# Shaping a minibinder for enoyl-CoA hydratase

The target is a bacterial enoyl-CoA hydratase: MSEDKVELRREGSLGWIALNQPDRRNPLDRETAERVTEAFRTHFGDPDVRSVVVTGTGKAFCAGGDLRQMGNFSDMGTAAAFDWPEPIVELHRLMLRADKPIIAAVNGPAYAGGMGLAGMCDILLSVRGARFAMPEIKVGIFPMIIVAHLCRALPRKRLMEMMFTGEPMGAEEAHSLGFVNRLYDTPEDMTDGVKAYAEKFERVSPYAAKLGRRAFNLLADMPADQAIDAAQFLVMPFHLGEDIKEGAAAFLDGRDPAWFPRHDS

The starting design is an 85-residue minibinder: MKKLLRKLFRFLKLLRRFVGEEYYEAFARLLRRFLKKLFDSEEVEEIYEEVFINADDVEDISMEDFAERFFEAFEELMEAYRRRR

The site is mostly helical. The target offers a hydrophobic stretch that includes Leu218, Ala230, Phe233, Leu234, Met236, Pro237 and Leu240, alongside charged residues such as Arg97, Lys210, Arg214 and Asp229. The binder meets it mainly with helices 2 and 4.

All structures and changes in binding here are computed, not measured. Each variant is compared with its parent, the best design so far.

## 1. Positions 68 and 70

What happens to target engagement with isoleucine in place of the binder's Glu68 and tyrosine in place of Phe70? It is predicted to strengthen.

On helix 4, position 68 trades a salt bridge with the target's Lys210 for packing against Tyr207. Phe70 has no stable contact, whereas Tyr70 lies against the target's Met236 and Pro237 and hydrogen-bonds to the backbone of Phe233. The added hydroxyl plausibly anchors the ring, though either swap could supply the gain. Both carry forward.

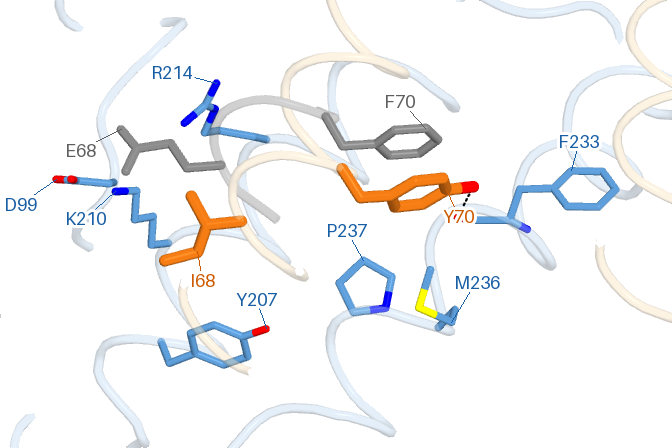
Tyrosine in place of Phe70 and isoleucine in place of Glu68, with old side chains gray, new ones orange, and target residues including Tyr207, Lys210 and Phe233 blue. The close-ups each come from a single predicted structure, whose polar contacts are dashed; the text goes by what most predictions agree on, which may be fewer bonds.

## 2. Positions 15 and 31

Consider methionine in place of Leu15 and tryptophan in place of Leu31. Do they raise, lower or preserve binding? They lower predicted binding sharply.

In the parent, Leu15 on helix 1 touches the target's Met236, and Leu31 on helix 2 meets Phe233. The variant cannot be placed reliably, so its contacts are unknown. Tryptophan may be too bulky here, but the methionine could also contribute. The parent stays.

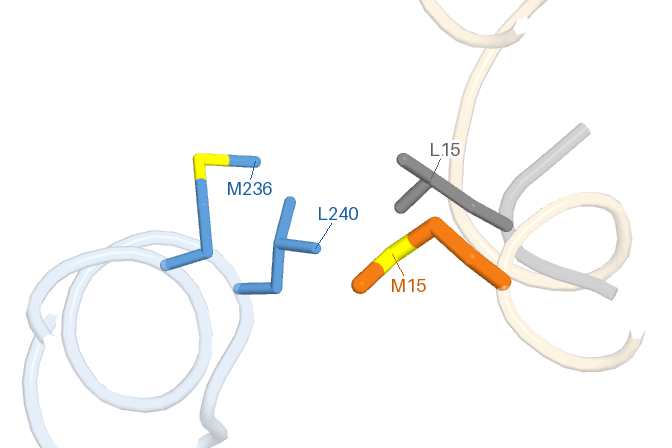
Methionine in place of Leu15, with the target's Met236 and Leu240.

## 3. Positions 27 and 68

Is alanine in place of Phe27, with tryptophan in place of Ile68, enhancing, neutral or detrimental? Strongly detrimental to computed affinity.

Phe27 on helix 2 rests against the target's Phe233 and Met236, and Ile68 against Tyr207. No dependable complex emerges for the variant. Alanine may leave a hollow, tryptophan may crowd its neighbours, or both. Neither is kept.

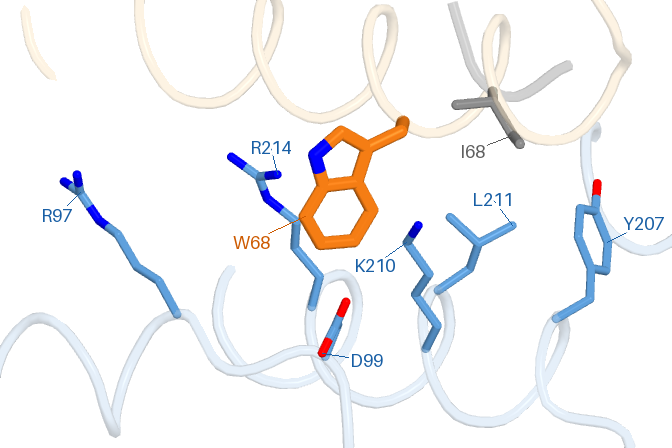
Tryptophan in place of Ile68, with target residues including Tyr207, Lys210 and Arg214.

## 4. Positions 30 and 37

With lysine in place of Leu30 and arginine in place of Lys37, does the binder hold on any differently? Not really; the predicted hold is about the same.

Both helix 2 positions keep their roles. Lys30 still contacts the target's Phe233, probably through its hydrocarbon stem, and Arg37 preserves the salt bridge to Asp229. The parent is retained.

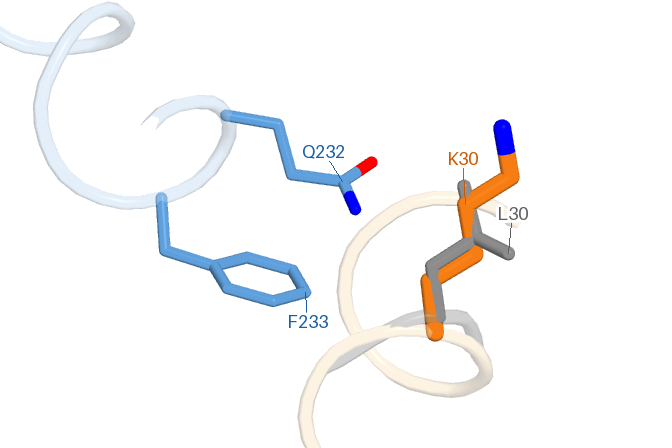
Lysine in place of Leu30, with the target's Gln232 and Phe233.

## 5. Positions 34 and 74

What should we expect from histidine in place of Phe34 and threonine in place of Phe74? Much weaker predicted engagement.

Phe34 on helix 2 covers the target's Asp229, Ala230 and Phe233, while Phe74 on helix 4 meets Ala230, Phe233 and Leu234. The variant has no trustworthy bound structure. Smaller, more polar side chains probably serve this shared patch poorly, and both are dropped.

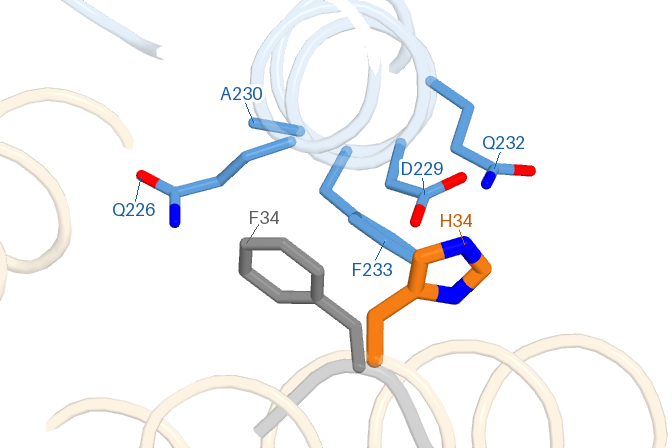
Histidine in place of Phe34, overlaid on the parent's pose, with target residues including Asp229, Ala230 and Phe233.

## 6. Position 63

Take glutamine in place of Met63. Does binding rise, fall or stay level? It is predicted to rise.

Both side chains lean on the target's Leu240 from helix 4, but glutamine also hydrogen-bonds to its backbone. Elsewhere, the binder's Glu64 gains contact with Gly241, while its Val19 leaves Leu240. Adding a polar bond while keeping the local packing likely explains the gain. This becomes the parent.

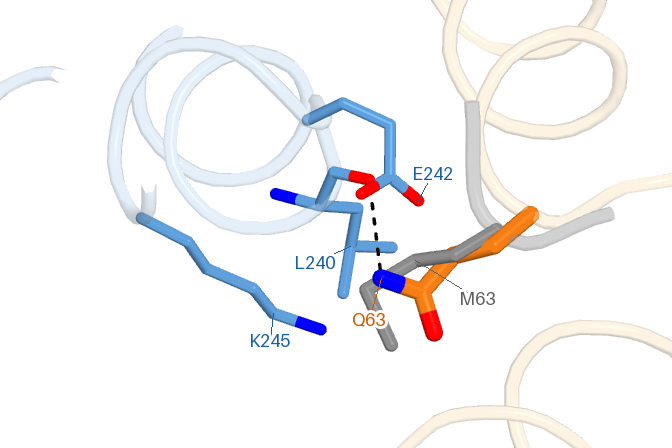
Glutamine in place of Met63, with the target's Leu240, Glu242 and Lys245.

## 7. Positions 63 and 66

How would you classify asparagine in place of Gln63 plus isoleucine in place of Phe66? As detrimental to modelled affinity.

Gln63's hydrogen bond and packing with the target's Leu240 disappear, as do Phe66's contacts with Met236 and Leu240. Both helix 4 replacements seem too short to reach. The binder's Phe18 and Val19 settle against Leu240, apparently without making up the loss. The parent stands.

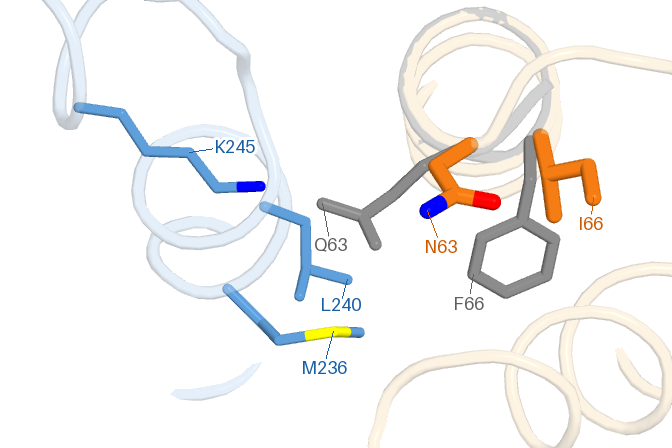
Asparagine in place of Gln63 and isoleucine in place of Phe66, with the target's Met236, Leu240 and Lys245.

## 8. Position 68

Does valine in place of Ile68 change the binder's grip? Not appreciably, according to the prediction.

Valine is one carbon smaller but still reaches the target's Tyr207, suggesting that either branched side chain suffices. The binder's Glu64 also comes near the target's like-charged Glu242, at no evident net cost. Ile68 stays.

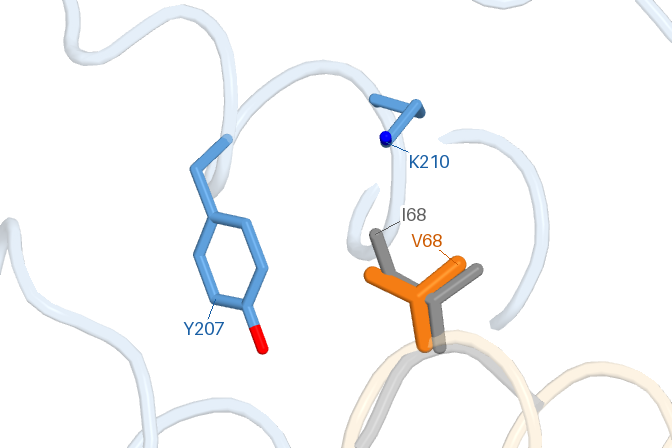
Valine in place of Ile68, with the target's Tyr207 and Lys210.

## 9. Position 18

What does leucine in place of Phe18 mean for engagement? It is expected to weaken.

Phe18 on helix 1 only grazes the target's Leu240, and leucine makes no lasting contact. The binder's Glu64 also loses touch with Gly241. These small changes do not clearly explain the result; perhaps the ring supports the binder's own fold. Phe18 remains.

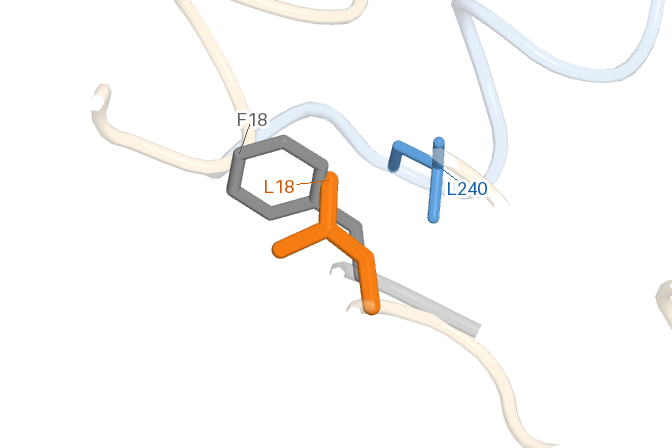
Leucine in place of Phe18, with the target's Leu240.

## 10. Positions 72 and 82

Consider aspartate in place of Glu72 and leucine in place of Arg82. Is binding raised, lowered or preserved? Raised, in the prediction.

On helix 4, Asp72 keeps the salt bridge to the target's Arg214. Arg82 merely brushes Leu218, Asp221 and Met222, whereas Leu82 nestles against Met222. The binder's Tyr81 gains a hydrogen bond to Gln226, and its Phe74 loses contact with Leu218. Leucine's hydrophobic fit is a plausible cause, but the swaps are not tested apart. Both carry forward.

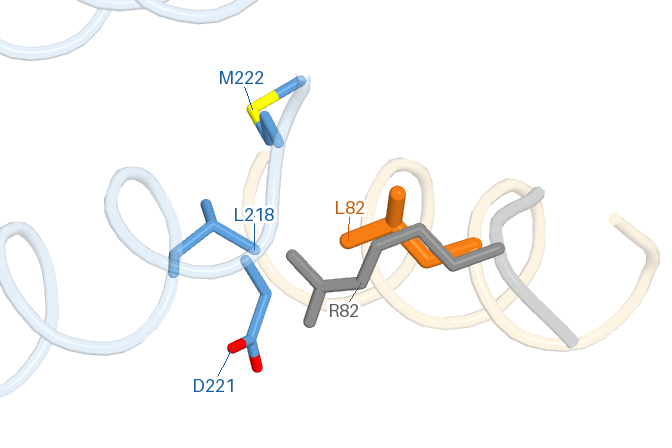
Leucine in place of Arg82, with the target's Leu218, Asp221 and Met222.

## 11. Positions 63 and 75

Is aspartate in place of Gln63, with asparagine in place of Glu75, enhancing, neutral or detrimental? Detrimental to predicted affinity.

Asp63 only skims the target's Leu240 and Lys245, losing the backbone hydrogen bond, perhaps because it is shorter and lacks an amide donor. Further along helix 4, neutral Asn75 touches the target's Arg214 but gives up the salt bridge. The binder's Glu79 picks up a bridge to Arg214 and its Ala67 reaches Leu240, while Phe66 leaves Met236. Either swap could be responsible, and neither is kept.

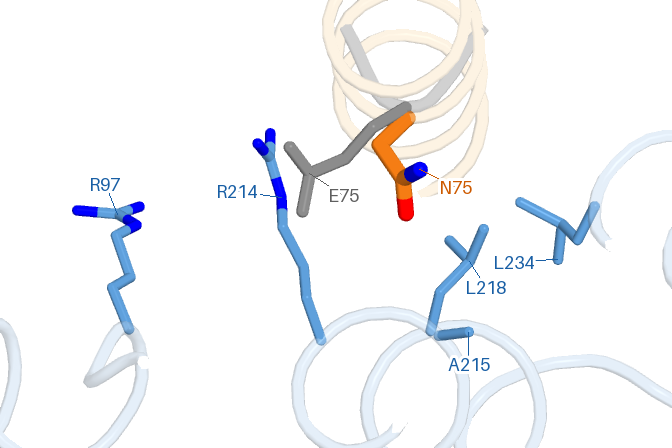
Asparagine in place of Glu75, with target residues including Arg97, Arg214 and Leu218.

## 12. Position 34

With lysine in place of Phe34, does the binder hold on differently? Yes, its predicted hold is far weaker.

The parent's ring lies across the target's Asp229, Ala230 and Phe233; with lysine, no convincing bound arrangement is found. Although lysine could in principle pair with Asp229, broad nonpolar packing appears to matter more. Phe34 stays.

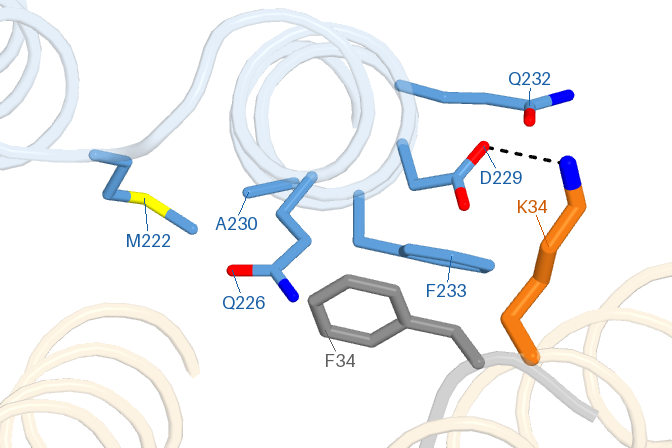
Lysine in place of Phe34, with target residues including Asp229, Ala230 and Phe233.

## 13. Position 79

How should engagement respond to tyrosine in place of Glu79? It is predicted to strengthen.

This helix 4 position exchanges a salt bridge with the target's Arg97 for packing against both Arg97 and Leu218. The binder's Tyr81 adds packing against Gln226, while its Arg83 approaches the like-charged Arg97. The surface the ring covers probably outweighs the lost charge pair. This becomes the parent.

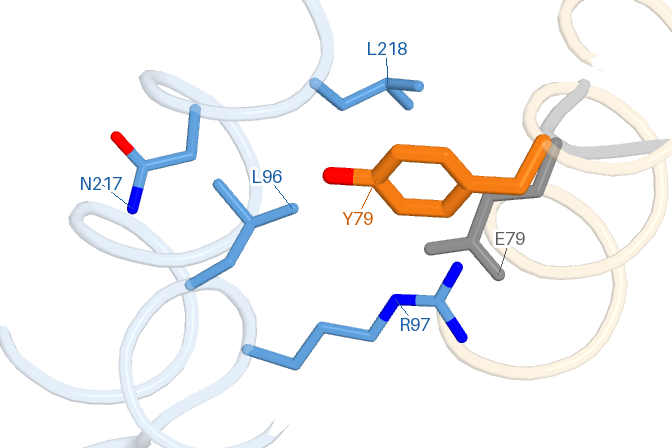
Tyrosine in place of Glu79, with the target's Leu96, Arg97, Asn217 and Leu218.

## 14. Position 74

Take glutamate in place of Phe74. Does it raise, lower or preserve binding? It greatly lowers computed binding.

Phe74 sits against the target's nonpolar Ala230, Phe233 and Leu234. The variant yields no reliable placement, likely because it removes the ring and would bury a charge on that patch. The swap is discarded.

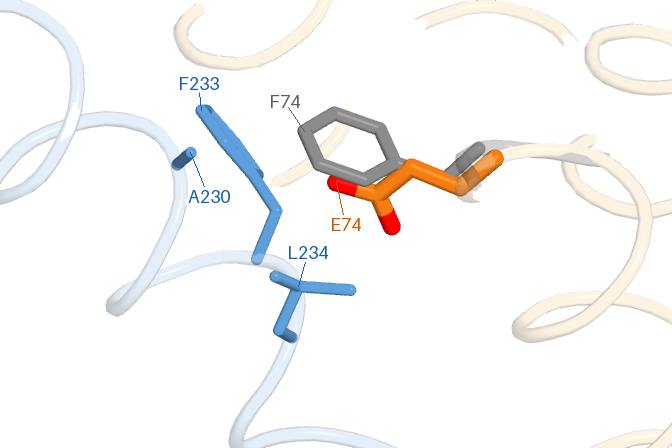
Glutamate in place of Phe74, with the target's Ala230, Phe233 and Leu234.

## What this target wants

The best design is variant 13, predicted to bind far better than the start: MKKLLRKLFRFLKLLRRFVGEEYYEAFARLLRRFLKKLFDSEEVEEIYEEVFINADDVEDISQEDFAIRYFDAFEELMYAYLRRR

It carries Gln63, Ile68, Tyr70, Asp72, Tyr79 and Leu82.

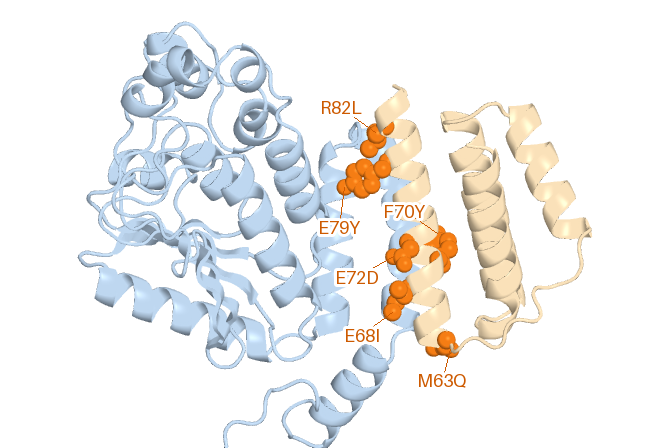
The final complex, with the target pale blue, the binder pale orange, and side chains that differ from the start as orange spheres.

The predictions favor an aromatic core, with the binder's Phe34 and Phe74 over the target's Ala230 and Phe233. The binder's Phe27, Leu31, Phe66 and Phe71 extend this hydrophobic face, though none is tested alone. Phe18 is worth keeping despite its slight contact.

Around that core, they favor glutamine at 63 to reach the target's Leu240 backbone, and tyrosine at 79 against Arg97 and Leu218. Ile68 with Tyr70, and Asp72 with Leu82, help as pairs. The best design also keeps acidic residues at 72 and 75 facing the target's Arg214, and a basic one at 37 facing Asp229. Valine is tolerated at 68, as is lysine at 30 alongside arginine at 37.

Above all, the predictions argue against replacing the rings at 34 or 74 with charged side chains. Paired swaps also suggest caution about shortening 27, 63 or 66, neutralizing 75, or putting tryptophan at 31 or 68.